Side-chain swaps in an antibody Fv against the molybdopterin synthase sulfur carrier subunit

Target, the molybdopterin synthase sulfur carrier subunit from the Bacteroidota/Chlorobiota group: MMVTVRLPGSLRSFAGNKSECSMDGATVDEVLQNLTKQYAGLRFQLYAESGELRRFVNIFVNKDDIRGLHAGHTNVRTGDVISIIPSIAGG

Starting Fv, with heavy and light chains each numbered sequentially: VH: EVQLVESGGGLVQPKGSLKLSCAASGFTFSNYFMNWVRQAPGKGLEWVARIERKSKNYVTYYADSVKDRFTISRDDSQSMLYLQMNNLKTEDTAMYYCVRGFFFYWGQGTSVTVSS VL: DIQMTQSPASLSASVGETVTITCRASGNEYAAPAWFQQKQGKSPQLLVYNVKTLADGVPSRFSGSGSGTQYSLKINSLQPEDFGSYYCQHDDSHSSTFGGGTKLEIK

Co-folded model of the target and the binder:
Amino acid sequence: MMVTVRLPGSLRSFAGNKSECSMDGATVDEVLQNLTKQYAGLRFQLYAESGELRRFVNIFVNKDDIRGLHAGHTNVRTGDVISIIPSIAGG
Amino acid sequence: EVQLVESGGGLVQPKGSLKLSCAASGFTFSNYFMNWVRQAPGKGLEWVARIERKSKNYVTYYADSVKDRFTISRDDSQSMLYLQMNNLKTEDTAMYYCVRGFFFYWGQGTSVTVSS
Amino acid sequence: DIQMTQSPASLSASVGETVTITCRASGNEYAAPAWFQQKQGKSPQLLVYNVKTLADGVPSRFSGSGSGTQYSLKINSLQPEDFGSYYCQHDDSHSSTFGGGTKLEIK
Repeated sequence: MMVTVRLPGSLRSFAGNKSECSMDGATVDEVLQNLTKQYAGLRFQLYAESGELRRFVNIFVNKDDIRGLHAGHTNVRTGDVISIIPSIAGG
Repeated sequence: EVQLVESGGGLVQPKGSLKLSCAASGFTFSNYFMNWVRQAPGKGLEWVARIERKSKNYVTYYADSVKDRFTISRDDSQSMLYLQMNNLKTEDTAMYYCVRGFFFYWGQGTSVTVSS
Repeated sequence: DIQMTQSPASLSASVGETVTITCRASGNEYAAPAWFQQKQGKSPQLLVYNVKTLADGVPSRFSGSGSGTQYSLKINSLQPEDFGSYYCQHDDSHSSTFGGGTKLEIK
């Protein structure tokens, strides 16, 4: 599945200053894994040392927060938009 | 204080088997993916294998040099990481390190010698 | 299938000098490498990750830089404790690749 990943301003420098990337994957986890395989610097922005997504990183598929779905196992379809939205207060 | 203590190294003949262990303490072991890294005498570092957390279904990854011969596993209830090494070759001779997550913490290593 | 080509393989320098170690990442323009120090007889220790971020407790005389396929570790004003081996590393979500290493010896 080809999906669009939208990057917030704070992350764009890690991804060649792009605001959006096209990524392949069947689940949110798979898409984010492919994203960080291509842009290795994003690993440390998205994941804690444990390899879990950071608490202050919110992931949406279209309009839905994945925490209300199947989290990283949430399925995606071609044309879906994954949005990465950092929480300012999640420090 | 994070601690990773490897054990189980020793001298083994080619085509033999050996199982390495890593005892983890000072952190919640089940929350971290884990690695094995090795270093042949006088040589550089070589990543060997990775195992993910339970929430990632314990997915494993291997270097091509060890694929189908080595098996990484973990026991979260005992905070233990393992490396089962089968069909050993002389080029597997190395110090083997247990490494946590993004490589911030390394054990002291356990020495494996494969010699005929 | 990224290769990390590290140079030089060995380097002699005196206390107080500044040295630079380089690492070229083939096959990915966004490798974002880490750097490790290994003193003789010891386990490796993380110095720098994500190109230029110092690990906790690493002195500011260490700095990482680079972009694209070319990356460097710079050590300003060498101290006696800095001699040892240095490795760059690329890690994707599946595997890790280390550079061949640089042995830094006292002159």

All structures and binding effects described here are computed, and none is measured.

Mutant 1. The starting design is the first template, and it receives heavy S55I and light D91R. Heavy Ser55, in CDR-H2, only grazes target His73. Light Asp91, in CDR-L3, lies against target Arg43, forming a salt bridge with it and a hydrogen bond from its own backbone. The predicted affinity falls far below the template's, and neither swap is kept. The mutant has no reliable pose from which to read new contacts. Putting a positive charge where an acid paired with Arg43 is a plausible cause, although the isoleucine may contribute too.

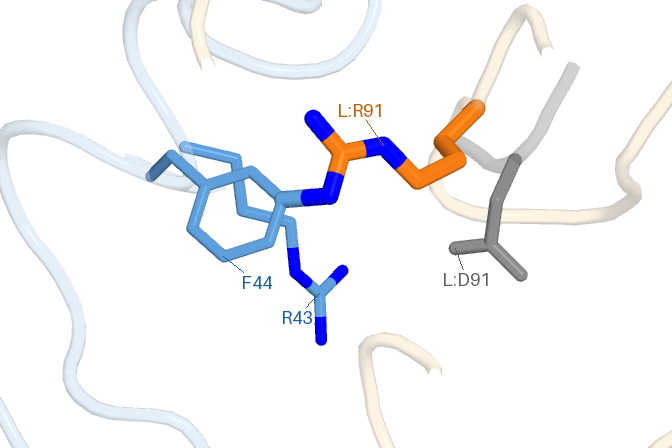
Light D91R is shown near target Arg43 and Phe44, with the old side chain in gray, the new one in orange and the target's residues in blue. Each close-up shows one of several predicted models, with close polar atoms joined by dashes; some don't hold up in repeat predictions, and the text doesn't count them.

Mutant 2. Heavy R100F replaces the CDR-H3 arginine that forms a salt bridge with Glu49, in a target loop. Once it is introduced, the modelled interaction weakens sharply, and the template stays as it is. No convincing binding mode emerges. Phenylalanine is bulky like arginine but has no charge to offer a carboxylate, so the lost pairing with Glu49 is the likely reason.

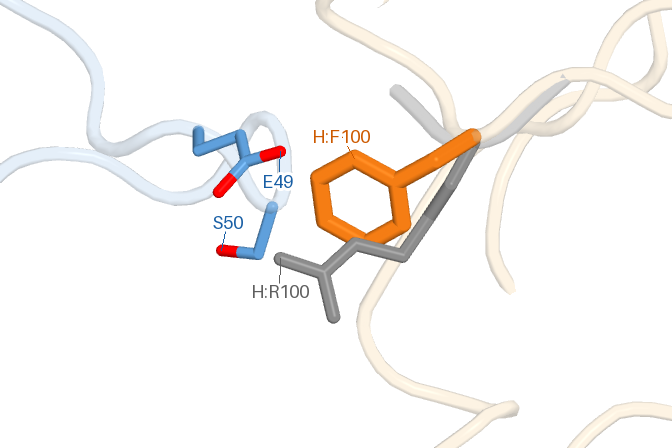
Heavy R100F is laid onto the earlier design's pose beside target Glu49 and Ser50.

Mutant 3. Heavy S55R is paired with light H94T. Both old residues are marginal: heavy Ser55 brushes target His73, and light His94, in CDR-L3, brushes target Lys37. The calculation suggests better binding, and this mutant becomes the template. Heavy Arg55 forms salt bridges with target Asp29 and Glu52, rests against Glu52, and hydrogen-bonds through its backbone to His73. Nearby, heavy Arg53 gains a salt bridge with Glu52. Light Thr94 packs against target Gln33 and hydrogen-bonds to Lys37. A long basic side chain seems suited to the acidic patch, and a small hydroxyl to the polar helix, but the gain cannot be divided between them.

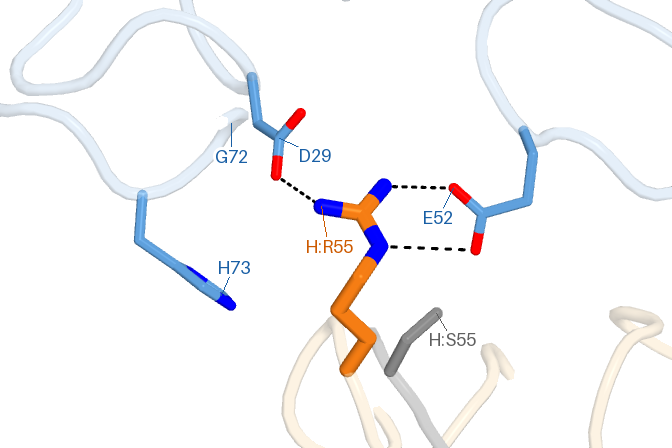
Heavy S55R is shown with target Asp29, Glu52, Gly72 and His73.

Mutant 4. Light Y49F removes the hydroxyl from a framework tyrosine that leans on target Phe44. This swap is predicted to make the Fv bind about the same, and the template keeps its tyrosine. Light Phe49 meets Phe44 as before, which suggests that the ring supplies the contact and the hydroxyl adds little.

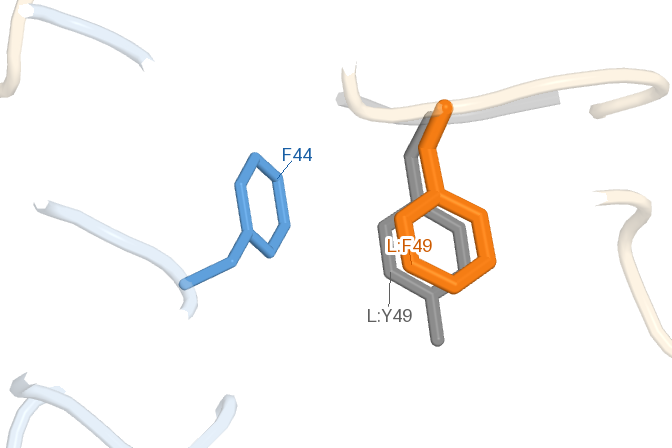
Light Y49F is shown beside target Phe44.

Mutant 5. Light N28Q and light N50L are made together. Light Asn28, in CDR-L1, hydrogen-bonds to the backbone of target Lys37, while light Asn50, in CDR-L2, touches target Phe44. The computed affinity declines from the template's, so both asparagines stay. Locally the new residues reach further: Gln28 bonds to the backbone of target Lys37 and Gln38, and Leu50 contacts target Phe14, Gly41 and Phe44. Light Ala32 gains a backbone hydrogen bond to target Arg43 but leaves Ala40. Light Asp91 loses its salt bridge with Arg43, and heavy Phe102 leaves target Tyr47. The new contacts may come at the expense of more useful ones nearby, though either swap could be responsible.

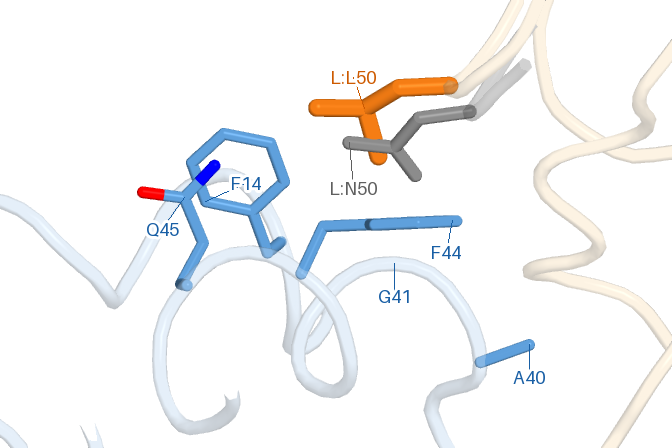
Light N50L is shown among target Phe14, Ala40, Gly41, Phe44 and Gln45.

Mutant 6. Heavy F102Y is combined with light S93E. Heavy Phe102, in CDR-H3, lies across target Phe44, Tyr47, Ala48 and Glu49, and light Ser93, in CDR-L3, hydrogen-bonds to target Thr36. With these swaps, the predicted interaction strengthens greatly, and both pass into the new template. Heavy Tyr102 packs against target Arg43, Phe44 and Glu49. Light Glu93 keeps the bond to Thr36, lies along target Gln33, Thr36 and Lys37, and adds a salt bridge with Arg43. Glutamate has the reach and charge that serine lacks, which suits this basic helical surface, while tyrosine preserves an aromatic ring beside Phe44. Neither swap is tested alone, so the credit belongs to the pair.

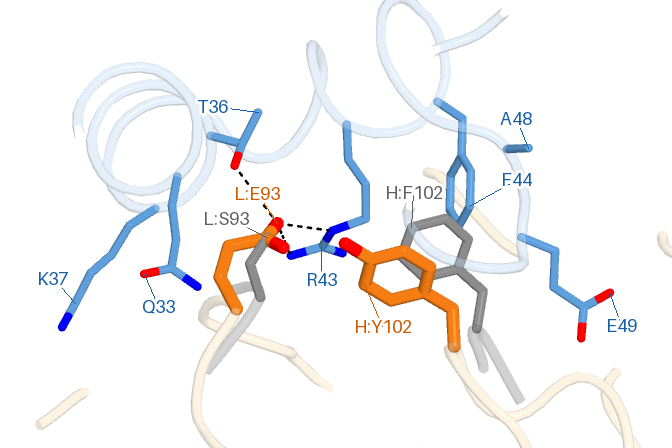
Heavy F102Y and light S93E are shown with target Gln33, Thr36, Lys37, Arg43, Phe44, Ala48 and Glu49.

Mutant 7. Heavy R100G and light A32R change both chains. Heavy Arg100 holds the salt bridge to target Glu49, and light Ala32, in CDR-L1, sits against target Ala40. Modelling suggests much poorer binding, and the template is retained. The mutant's placement on the target is too uncertain to assign contacts. Glycine removes the charge that pairs with Glu49, as phenylalanine does in mutant 2, and that could be enough. An arginine may also be too large for the space light Ala32 occupies.

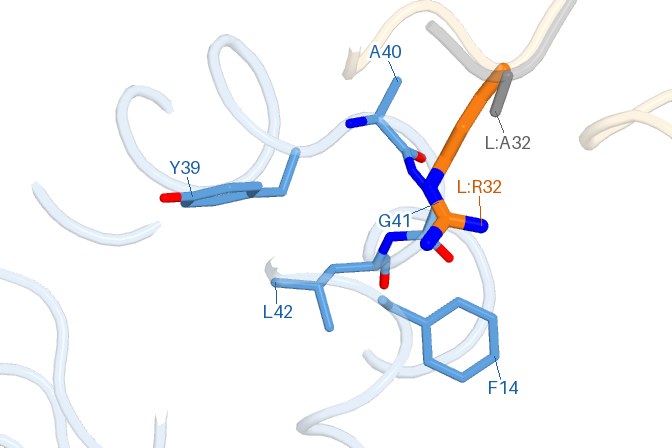
Light A32R is laid onto the earlier design's pose near target Phe14, Tyr39, Ala40, Gly41 and Leu42.

Mutant 8. Heavy Y32P replaces a CDR-H1 tyrosine that rests on target Glu49 and Ser50. The swap is expected to make the Fv bind better, and it joins the template. Heavy Pro32 touches only Ser50, but its surroundings adjust. Heavy Phe33 gains a backbone-to-backbone hydrogen bond with Ser50, heavy Asn31 meets target Glu52, and heavy Tyr102 reaches target Gly51. Heavy Arg53 gives up its bond to the Ser50 backbone, its packing on Gly51 and its salt bridge with Glu52. Proline restricts the backbone, and it may hold CDR-H1 in a shape that fits the target loop, so a smaller side chain can help through its neighbors.

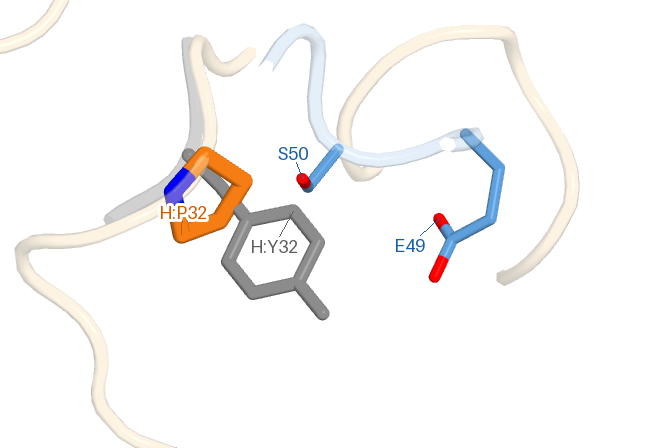
Heavy Y32P is shown next to target Glu49 and Ser50.

Mutant 9. Heavy Y102L and light Y30D each replace a tyrosine. Heavy Tyr102 contacts target Arg43, Phe44, Glu49 and Gly51, and its backbone bonds to that of Glu49. Light Tyr30, in CDR-L1, lies against target Gly16 and Tyr39, and its backbone bonds to that of Ala40. Predicted affinity drops far below the template's, and both swaps are discarded. The model finds no dependable pose. Leucine lacks a broad, flat face, and aspartate puts a short, charged group on an uncharged patch, so lost ring packing at either site could explain the result.

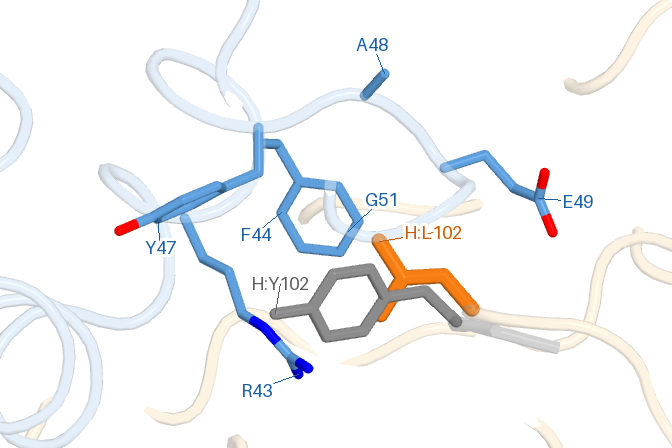
Heavy Y102L is shown with target Arg43, Phe44, Tyr47, Ala48, Glu49 and Gly51.

Mutant 10. Light D91G and light T94V both fall in CDR-L3. In the current template, light Asp91 bonds to target Arg43 only through its backbone, and light Thr94 just skims target Gln33. Once the two are introduced, the computed interaction weakens greatly, so the template stands. Gly91 keeps the backbone bond, and Val94 makes no lasting target contact. Between them, light Glu93 loses its packing on target Thr36 and Lys37 and its salt bridge with Arg43. One or both of the old residues probably help position Glu93, a role their own sparse contacts would not reveal.

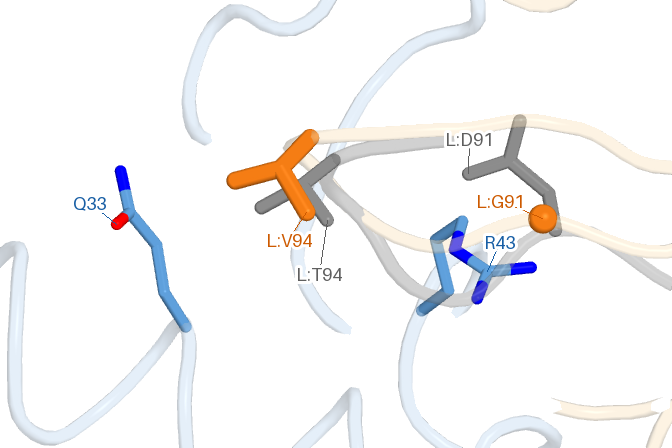
Light D91G and T94V are shown with target Gln33 and Arg43.

Mutant 11. Heavy Y102R alone replaces the ring that lies against target Arg43, Phe44, Glu49 and Gly51. The prediction points to far poorer binding, and the tyrosine stays. Heavy Arg102 still packs on Phe44 and Glu49, keeps backbone bonding to Glu49 and adds a hydrogen bond to the backbone of target Ala48. Heavy Arg53 and Arg55 gain salt bridges with target Glu52, while heavy Asn31 loses touch with it. However, the new positive charge sits close to target Arg43. That repulsion, together with the missing ring, likely outweighs the added polar contacts.

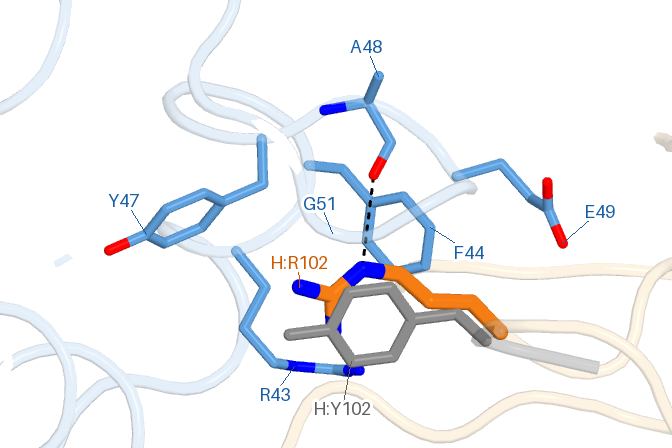
Heavy Y102R is shown among target Arg43, Phe44, Tyr47, Ala48, Glu49 and Gly51.

Mutant 12. Heavy P32Y restores the original tyrosine, and light D91S accompanies it. Heavy Pro32 touches target Ser50, and light Asp91 makes its backbone bond to target Arg43. These swaps are predicted to make the Fv bind much worse, and neither is adopted. Tyr32 again covers target Glu49 and Ser50, and Ser91 retains the bond to Arg43. Heavy Arg53 and Arg55 gain salt bridges with target Glu52, but heavy Asn31 leaves Glu52, heavy Phe33 loses its backbone bond with Ser50, and Arg55 loses its bond to target His73. Undoing mutant 8 probably explains part of the drop. Its size hints that the aspartate matters too, perhaps by keeping negative charge near Arg43.

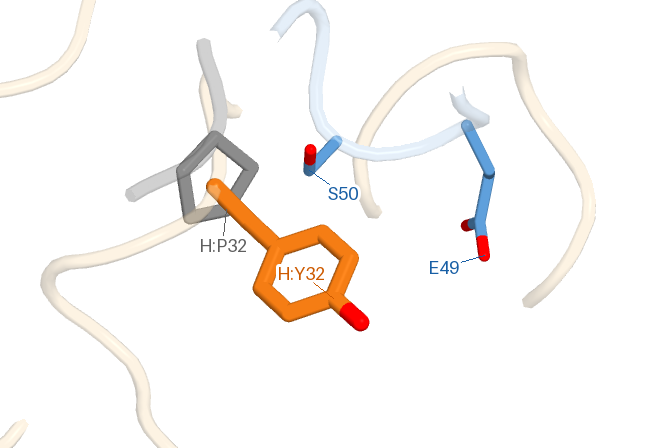
Heavy P32Y is shown beside target Glu49 and Ser50.

Mutant 13. Heavy F104R is paired with light Y30M. Heavy Phe104, in CDR-H3, rests on target Phe44 and Glu49, while light Tyr30 packs against target Gly16 and Tyr39 and shares a backbone bond with Ala40. The expected affinity shows a steep decline, leaving the template in place. No trustworthy complex is obtained. Both swaps trade a rigid ring for a flexible chain, which may spoil the fit even though arginine could in principle pair with Glu49. Their separate effects are unknown.

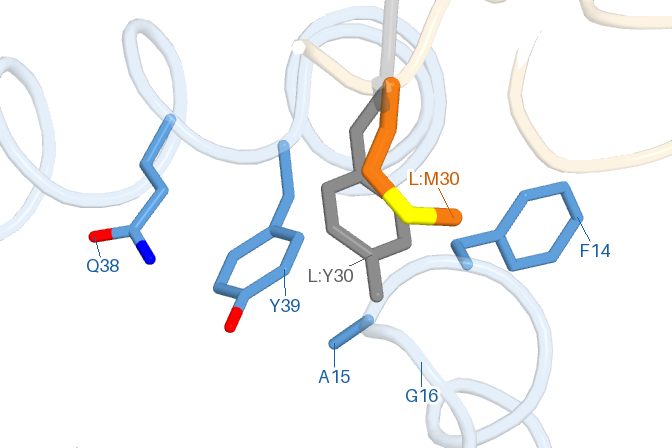
Light Y30M is shown with target Phe14, Ala15, Gly16, Gln38 and Tyr39.

Mutant 14. Heavy R55K is made with light N50F. Heavy Arg55 now forms a salt bridge with target Asp29 and a backbone bond to His73, and light Asn50 touches target Phe44. With both swaps in place, the modelled interaction weakens greatly, and they are dropped. The Fv shifts on the target. Lys55 pairs with Glu52 instead of Asp29, and Phe50 still meets Phe44. Heavy Pro32 and the backbone bond of heavy Phe33 slide from target Ser50 to Glu49, and heavy Asn31 leaves Glu52. The larger ring may push the Fv out of register, or lysine may fail to hold the Asp29 and His73 site.

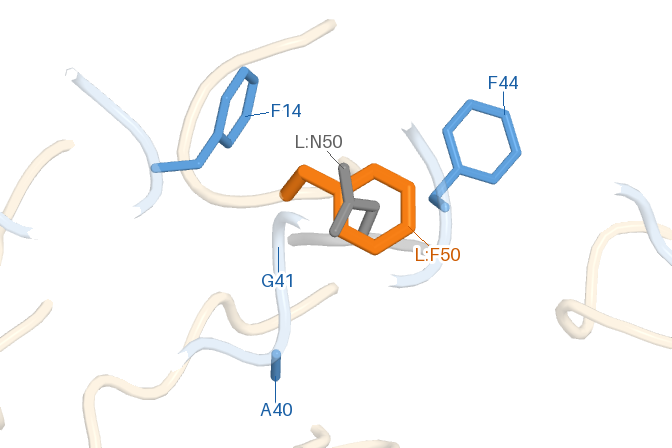
Light N50F is shown near target Phe14, Ala40, Gly41 and Phe44.

Mutant 15. Heavy R55Y alone replaces the arginine that pairs with target Asp29 and bonds through its backbone to His73. The calculation suggests essentially unchanged binding, and the template keeps arginine. Heavy Tyr55 hydrogen-bonds to Asp29 and to the backbone of target Gly72, packs against Asp29 and His73, and preserves the backbone bond to His73. These contacts appear to make up for the salt bridge, so a positive charge does not seem essential here.

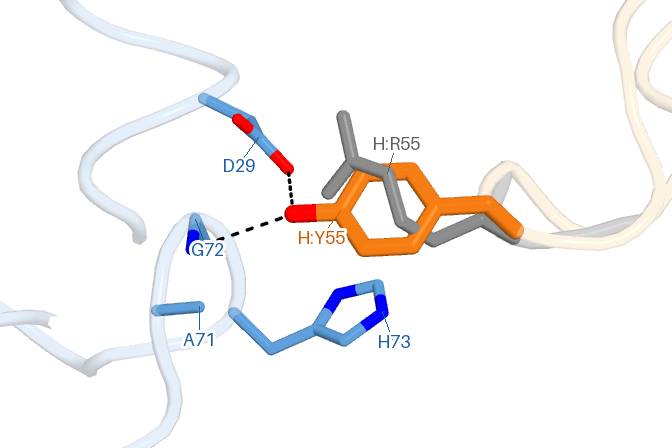
Heavy R55Y is shown with target Asp29, Ala71, Gly72 and His73.

The best design overall is mutant 8, which carries heavy Y32P, S55R and F102Y with light S93E and H94T. It is predicted to bind far better than the starting Fv, and its interface is modelled with confidence.

Final sequence: VH: EVQLVESGGGLVQPKGSLKLSCAASGFTFSNPFMNWVRQAPGKGLEWVARIERKRKNYVTYYADSVKDRFTISRDDSQSMLYLQMNNLKTEDTAMYYCVRGYFFYWGQGTSVTVSS VL: DIQMTQSPASLSASVGETVTITCRASGNEYAAPAWFQQKQGKSPQLLVYNVKTLADGVPSRFSGSGSGTQYSLKINSLQPEDFGSYYCQHDDETSSTFGGGTKLEIK

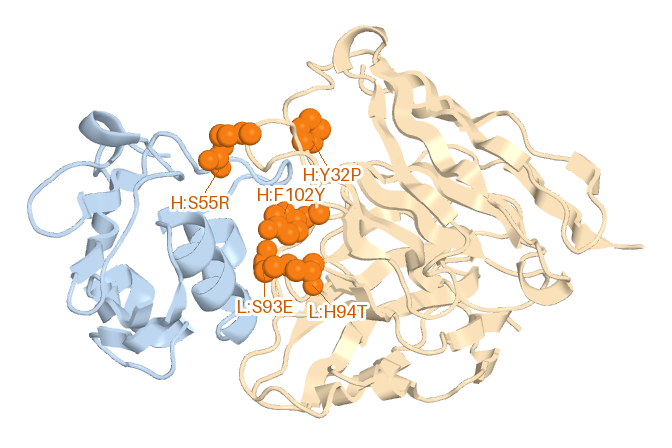
The whole final complex is shown with the target in pale blue, the Fv in pale orange and the side chains that differ from the start as orange spheres.

Against this target, the predictions favor a binder that matches the charges on either side of an aromatic center. The target loop from Glu49 to Glu52 calls for arginine at heavy 100 to pair with Glu49, and for proline at heavy 32, which appears to set up backbone bonding to Ser50. At heavy 55, arginine and tyrosine serve about equally, both reaching target Asp29 and His73. The helical surface bearing target Thr36, Lys37 and Arg43 is best met by glutamate at light 93, flanked by aspartate at light 91 and threonine at light 94. Target Phe44 is covered by rings at heavy 102, heavy 104 and light 49, where the last can be tyrosine or phenylalanine. Light Tyr30 supplies another ring against target Gly16 and Tyr39.

The predictions most clearly disfavor removing heavy Arg100 or placing a positive charge at heavy 102, next to target Arg43. With less certainty, because those swaps come in pairs, they also argue against replacing light Asp91, giving up the rings at heavy 104 and light 30, and adding bulk at light 32 or light 50. They favor swaps that preserve the surrounding fit, since extra contacts at one position can accompany a poorer design overall.